# Shaping a minibinder for a Deinococcus CENP-V/GFA domain protein

The surface this binder covers is a patch of short β-strands and neighbouring loops, with many aromatic side chains and a few charged ones. It belongs to the target, a CENP-V/GFA domain-containing protein from Deinococcus.

Target sequence: MNTPMIHWQGERMADWKPGLIRQEDGGTGHHYVCPCGCNRVYFAPHAVVSGSVETGDLTLTPSLFHNAPGCCGWHGWLRDGVFESVETAWHTRTW

Starting minibinder, 86 residues: MELEIINKTKGEKLIYKDPEEPIELDYKNSTVTIAPIELDGEPMFAIKVIKKDKPNIPPSQQLIEKGDVVTLIFSAGGDEVEIKVN

Co-folded model of the target and the binder:
């Protein structure tokens, strides 16, 4: 599943949608809404390979993984402005 | 696998050989956990960075495997830390 990034420009919680992303205030990481549709916000400390939120072509490395307790388990990449889901043979995590 | 954690700001190095439990590191504005995991039969480490001023926003984990290097730069006067898997 592919979800285009959307420059997050002040959308309120009621208007959140998959793929909203912005750079954090005062840092190099990003806040984004999970592309899976769970409507949860995550923080990615991930390094920028190329592009930006402003140009709509951001690439981050390494992969993005939402695996904490209570999270949706989404795993994927942000490449050339697209959140690309990957299939993971994820078993049970207790960590 | 061997996990090498280099604090470039303080000139310090930590080495963990084949860790079986999560490693927790405390920095000025962030808490970092590095846990051994297995994904599709491949051994990896999962790095979780939680900002102390926004602890309720979950981090997206960074997955690294043998041969990978990740650099963490903690903003607001924080340390620069390199994490290597050998």
């Amino acid at each position: 599943m592919n979800t285009p990034m959307i420059h997050w420009q002040g959308e309120r919680m009621a208007d959140w949608k998959p793929g909203l992303i912005r750079q954090e205030d005062g840092g190099t990481g990003h806040h984004y809404v999970c592309p899976c549709g769970c409507n949860r916000v995550y923080f990615a400390p991930h390094a920028v390979v190329s592009g930006s939120v402003e140009t709509g072509d951001l690439t981050l490395t390494p992969s993005l993984f939402h695996n904490a307790p209570g999270c949706c388990g989404w795993h994927g990449w942000l490449r050339d402005g697209v959140f690309e889901s990957v299939e993971t043979a994820w078993h049970t995590r207790t960590w | 696998m061997e996990l090498e954690i280099i604090n470039k700001t303080k000139g310090e190095k930590l080495i963990y050989k084949d860790p079986e439990e999560p490693i927790e590191l405390d920095y000025k504005n962030s808490t970092v956990t590095i846990a051994p995991i297995e994904l599709d039969g491949e051994p990896m480490f999962a790095i979780k960075v939680i900002k102390k001023d926004k602890p309720n926003i979950p981090p997206s984990q960074q997955l690294i495997e043998k041969g990978d290097v990740v650099t963490l730069i903690f903003s607001a006067g924080g340390d620069e830390v390199e994490i290597k898997v050998n």

Every structure and binding effect described here is computed by a predictive model, not measured. Each mutant is made from the best design so far and compared with it, and its replacements carry forward only where stated.

1. Do K51R, K54Y and S75G make this a weaker binder? No, a far stronger one is predicted. The starting design has no reliable placement on the target, whereas the mutant settles into one. On strand 5, binder R51 forms a salt bridge with target E24 and leans on F43. In the binder's loops, Y54 rests against target H31, and G75 grazes target G26. Charge pairing and aromatic contact plausibly help, but no single replacement can take the credit. All three carry forward.

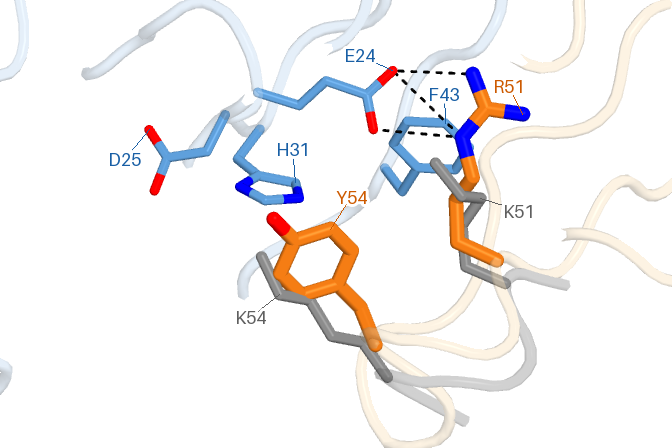
K51R and K54Y near target E24, H31 and F43, with old side chains gray, new ones orange and target residues blue. Each close-up shows one of several predicted models, with close polar atoms joined by dashes; the description keeps to bonds found in a majority of the models.

2. Could you tell me whether Q61I improves affinity? No, predicted affinity drops sharply. Binder Q61, on strand 6, pairs its backbone with target F65, lies against F65 and N67, and hydrogen-bonds to the N67 backbone. With isoleucine, no convincing complex emerges. A branched hydrocarbon cannot form the hydrogen bonds of glutamine's amide, which may explain the loss.

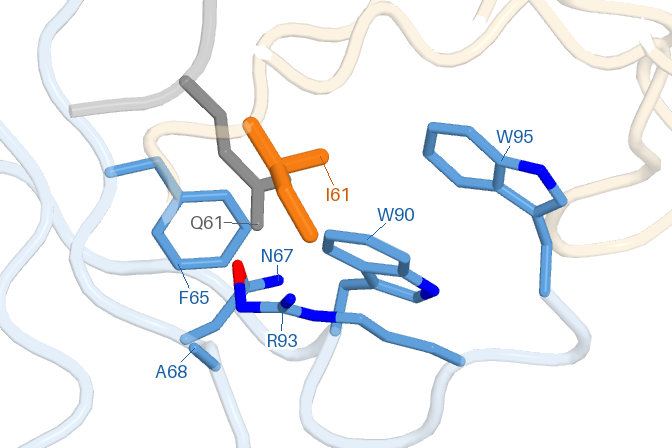
Q61I beside target F65, N67, A68 and W95.

3. Is the mutant with T33I and L39Y stronger or weaker than the best design so far? Much weaker, by prediction. Both positions lie on binder strand 4, where T33 touches target W95 and L39 has no lasting partner. The mutant cannot be placed reliably. Losing a hydroxyl or adding a bulky ring could disturb the fit, but the two effects cannot be separated.

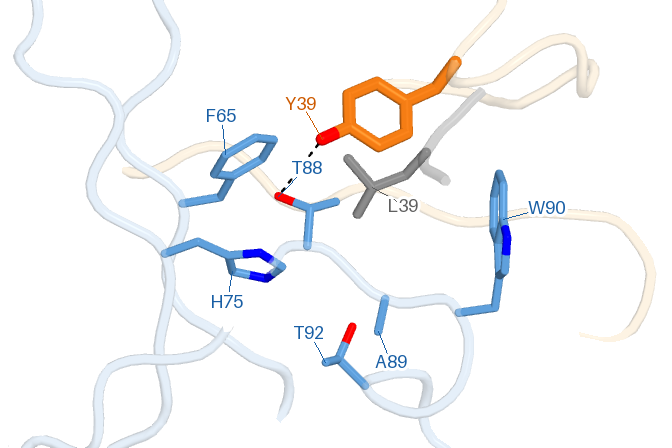
L39Y with target F65, T88, A89 and W90.

4. What is the binding outcome of I37V, A46R and I47L? A large predicted reduction. Binder I37 on strand 4 and A46 on strand 5 both meet target W95, while binder I47 makes no consistent contact. After the replacements, the binding mode is uncertain. A long, charged arginine may fit poorly where alanine sits against tryptophan, although the subtler replacements could contribute.

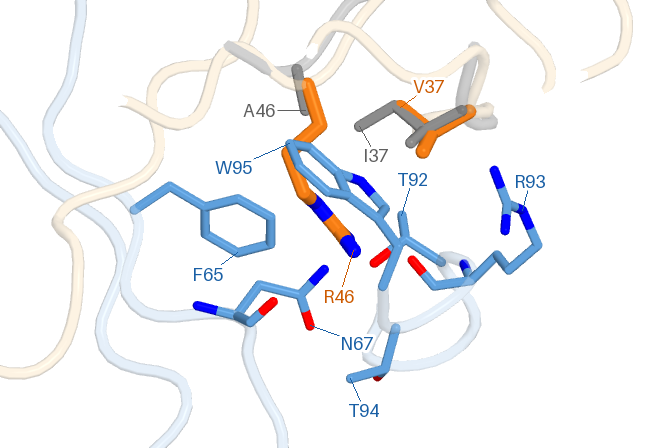
A46R and I37V, laid onto the earlier design's pose, near target F65, T94 and W95.

5. Do P58L and A76T weaken binding? No, the modelled binding is stronger. Binder loop residue P58 touches target Y42 and shares a backbone hydrogen bond with F43. L58 keeps these, reaches target R40 and C71, and adds backbone pairing with V41. Unlike proline, leucine has a backbone NH to donate, which probably suits this target strand. In another binder loop, T76 hydrogen-bonds to the backbone of target G26, where alanine had no steady partner. Binder V49, S60 and Q61 gain contact with target F43, A44 and A68, respectively, while binder S60 loses its bond to target F65 and binder V70 leaves target P62. Both replacements carry forward and share the credit.

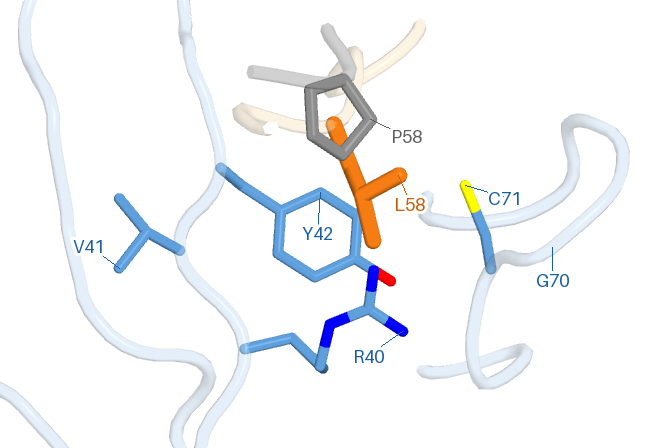
P58L among target R40, V41, Y42 and C71.

6. Can you say whether S30A, R51L and I57L improve affinity? No, predicted affinity is about steady. Binder position 30 stays out of the interface. L51 gives up the salt bridge to target E24 but still covers F43. Binder L57 keeps target H31, V41 and F43 while losing Y42, which binder S60 now touches, and binder P59 settles against target C71. The salt bridge therefore looks dispensable, at least in this combination.

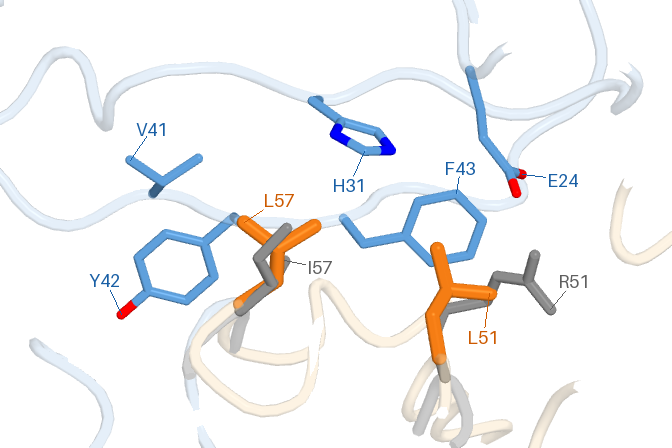
I57L and R51L with target E24, H31, V41, Y42 and F43.

7. Is the G75D mutant a stronger or weaker binder than the best design so far? Neither, it is predicted to be about on par. Binder G75 only brushes target G26 and G27, whereas aspartate reaches F43. Binder Y54 gains contact with target E24, but binder L72 leaves target P45 and binder T76 loses its backbone pairing with target G26. The gains and losses may cancel.

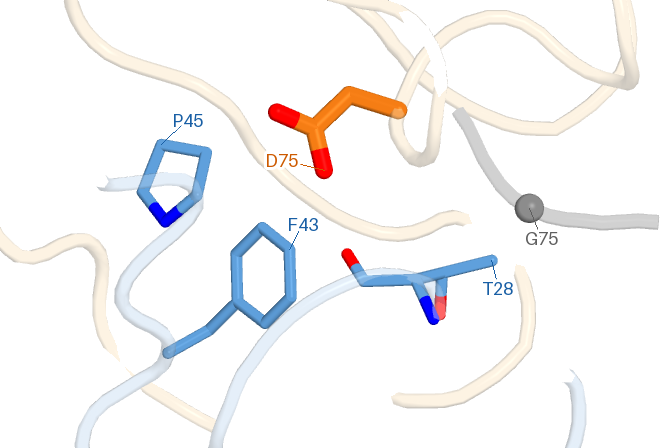
G75D near target T28, F43 and P45, with the old binder laid onto the new pose.

8. What does P59V do to binding? It brings a steep computed reduction. Binder loop residue P59 only skims target Y42, F43, F65, A68 and C71, yet the valine mutant has no dependable placement. Such light contacts do not explain the result. Proline's restricted backbone may hold its neighbours in a shape that fits the target.

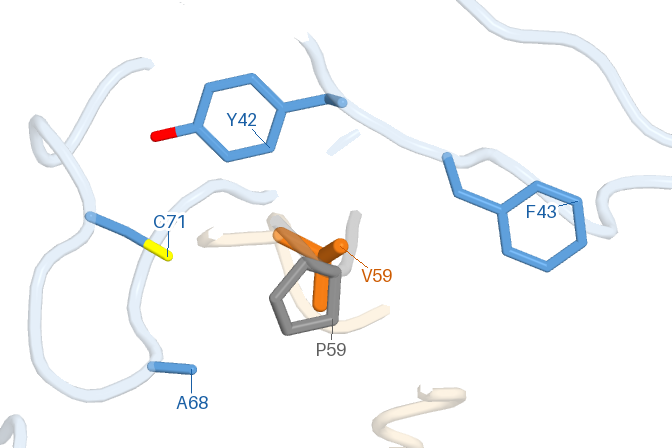
P59V, laid onto the earlier design's pose, beside target Y42, F43, A68 and C71.

9. Do I57G, Q62S and T76S make this a weaker binder? Yes, far weaker in the prediction. Binder I57 nestles among target H31, V41, Y42 and F43. Binder Q62, on strand 6, lies against target H46 and P62, and binder T76 bonds to target G26. With all three side chains shortened, no clear docking remains. Lost packing and a floppier loop are plausible causes.

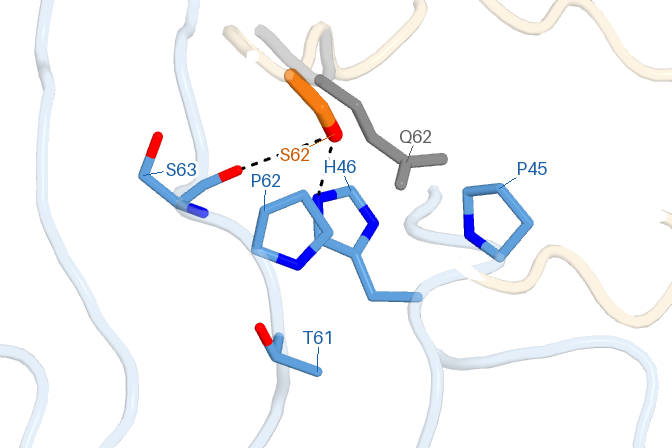
Q62S near target P45, H46 and P62.

10. Could you tell me whether R51V, Y54I and S60V raise affinity? No, expected affinity falls a long way. Binder R51 engages target E24 and F43, and binder Y54 meets target H31. Binder S60 sits against target Y32 and A44, hydrogen-bonds to Y32 and pairs its backbone with F43. The mutant finds no settled position. Since leucine is tolerated at binder position 51, the missing salt bridge alone seems an unlikely cause. Branching close to the backbone, or losing the ring or the serine hydroxyl, may matter more.

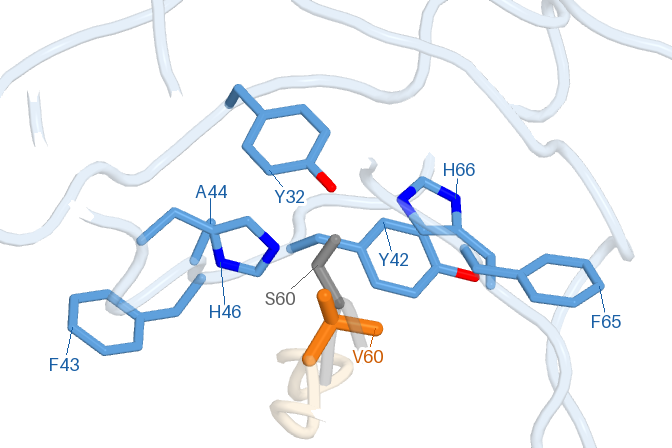
S60V among target Y32, F43, A44 and F65.

11. Is the mutant with A46I, L58K and L63E stronger or weaker? Far weaker, as modelled. Binder A46 has no regular target contact at this stage, but L58 lies against target R40, Y42 and C71, and binder L63, on strand 6, covers target F65. The mutant yields no trustworthy complex. Lysine near a target arginine and glutamate against a phenyl ring both look unfavourable, though neither is tested alone.

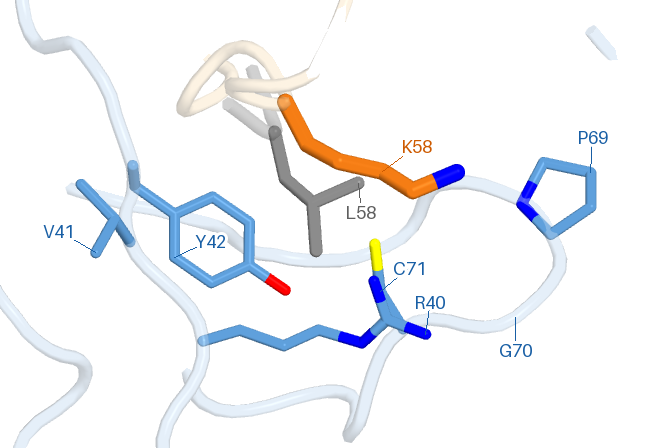
L58K beside target R40, Y42 and C71.

12. What is the binding outcome of I37T? No meaningful shift is predicted. Binder I37 now touches target W90, and the smaller, more polar threonine lets that contact go. This bit of hydrophobic packing appears to contribute little.

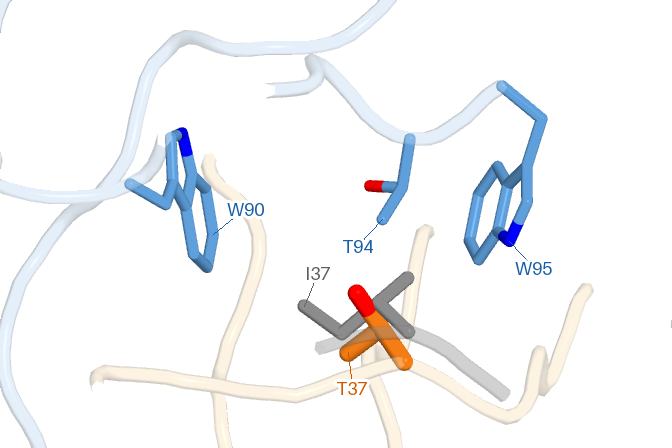
I37T with target W90, T94 and W95.

13. Does L72V weaken the binder? No, computed binding is essentially unchanged. On binder strand 7, valine meets target P45 as leucine does, and neighbouring binder I73 picks up target T28. Either hydrophobic side chain seems adequate against the proline ring.

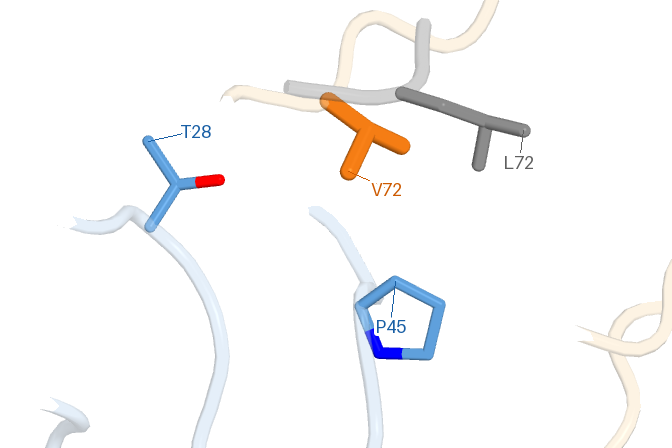
L72V near target T28 and P45.

14. Can you say whether K8L improves affinity? Yes, predicted affinity improves. Neither lysine nor leucine at this binder loop position keeps in contact with the target. Elsewhere, binder R51 gains target T28 and binder Y54 gains target E24, while binder T76 loses its backbone pairing with target G26. These contacts offer no clear explanation, and the effect may be indirect. K8L carries forward.

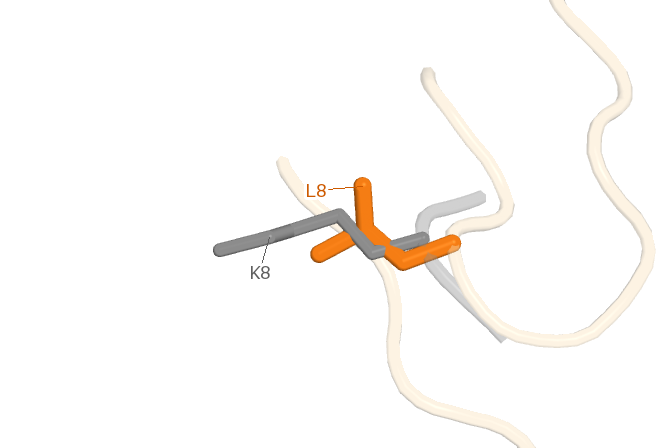
K8L, with no target residue close enough to be drawn.

15. Is the Y54D mutant stronger or weaker than the best design so far? Weaker, by prediction. Binder Y54 rests on target E24 and H31, whereas aspartate holds neither, and binder R51 also loses target T28. This lone replacement suggests that the ring's broad surface is useful, that a negative charge near target E24 is unwelcome, or both.

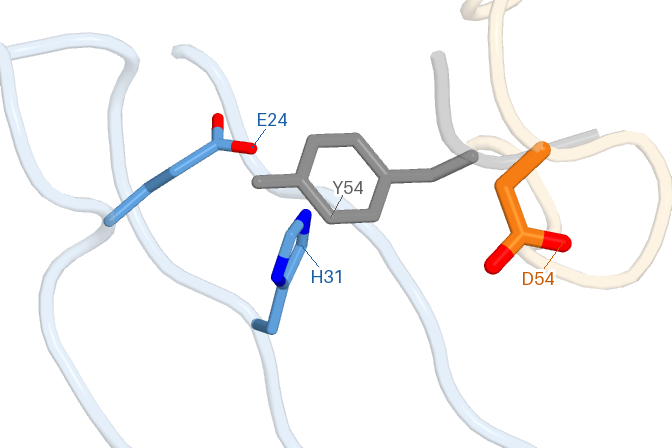
Y54D beside target E24 and H31.

16. What happens to binding with A35S and P59M? A large reduction is predicted. On strand 4, binder A35 touches target W95, and serine does not. Methionine trades the light contacts of binder P59 for packing against target F65, N67, A68 and W95, but the binder now sits differently. As with valine, losing proline may disturb the loop, although A35S could share the blame.

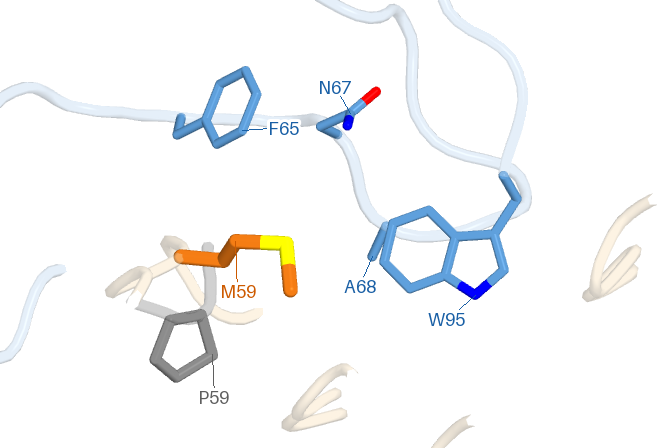
P59M near target F65, N67, A68 and W95, with the old binder laid onto the new pose.

17. Do L58G, S60P and Q61A make this a weaker binder? Yes, a much weaker one is expected. The binder shifts on the target, and G58 loses leucine's packing and its backbone bonds to target V41 and F43. Binder P60 touches target Y42, A44 and H66 but lacks serine's hydrogen bonds to Y32, F43 and F65. Binder A61 pairs with target F43 instead of F65 and drops glutamine's contacts with A68 and W95. Together the replacements appear to push this segment out of register.

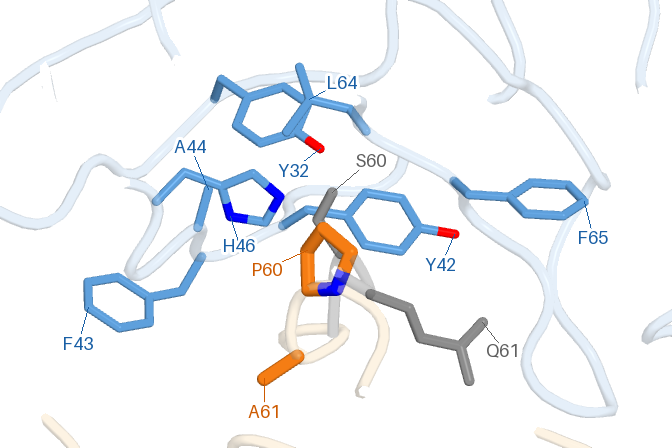
S60P and Q61A among target Y32, Y42, F43, A44 and F65.

The best design overall carries K8L, K51R, K54Y, P58L, S75G and A76T. It is predicted to bind far better than the start, with a confidently modelled interface.

Final sequence: MELEIINLTKGEKLIYKDPEEPIELDYKNSTVTIAPIELDGEPMFAIKVIRKDYPNILPSQQLIEKGDVVTLIFGTGGDEVEIKVN

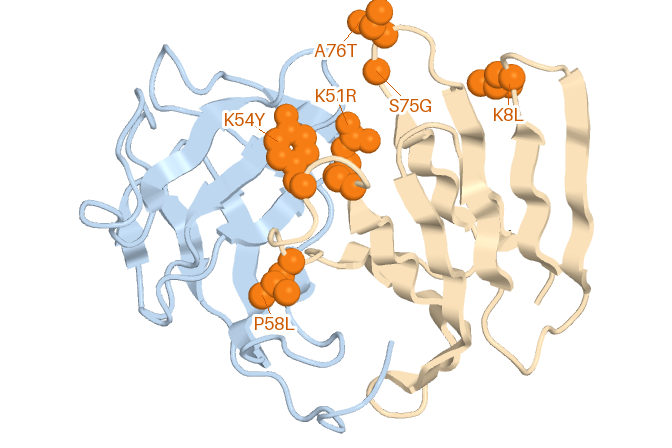
The whole final complex, with the target pale blue, the binder pale orange and side chains that differ from the start as orange spheres.

The predictions favour an interface built around binder residues 57 to 63, whose backbone pairs with target V41, F43 and F65. They favour isoleucine or leucine at 57 and leucine at 58 against the target's V41 to F43 stretch, followed by proline at 59. Binder S60 and Q61 supply polar side chains for hydrogen bonds, Q62 meets target H46 and P62, and binder L63 covers target F65 and W90. Of these positions, only 59 and 61 are tested alone, so the other preferences are less certain.

Around that segment, the predictions favour tyrosine at binder position 54 beside target E24 and H31, arginine or leucine at 51 over target F43, and, tentatively, small residues at 33 and 35 against target W95. Leucine at binder position 8 is preferred despite having no steady contact, while 37, 72 and 75 tolerate the replacements tried singly. The predictions argue against glycine at 57 or 58, replacing the proline at 59, removing the polar groups at 60 or 61, aspartate at 54, and charged side chains where L58 and L63 meet the target's aromatic rings.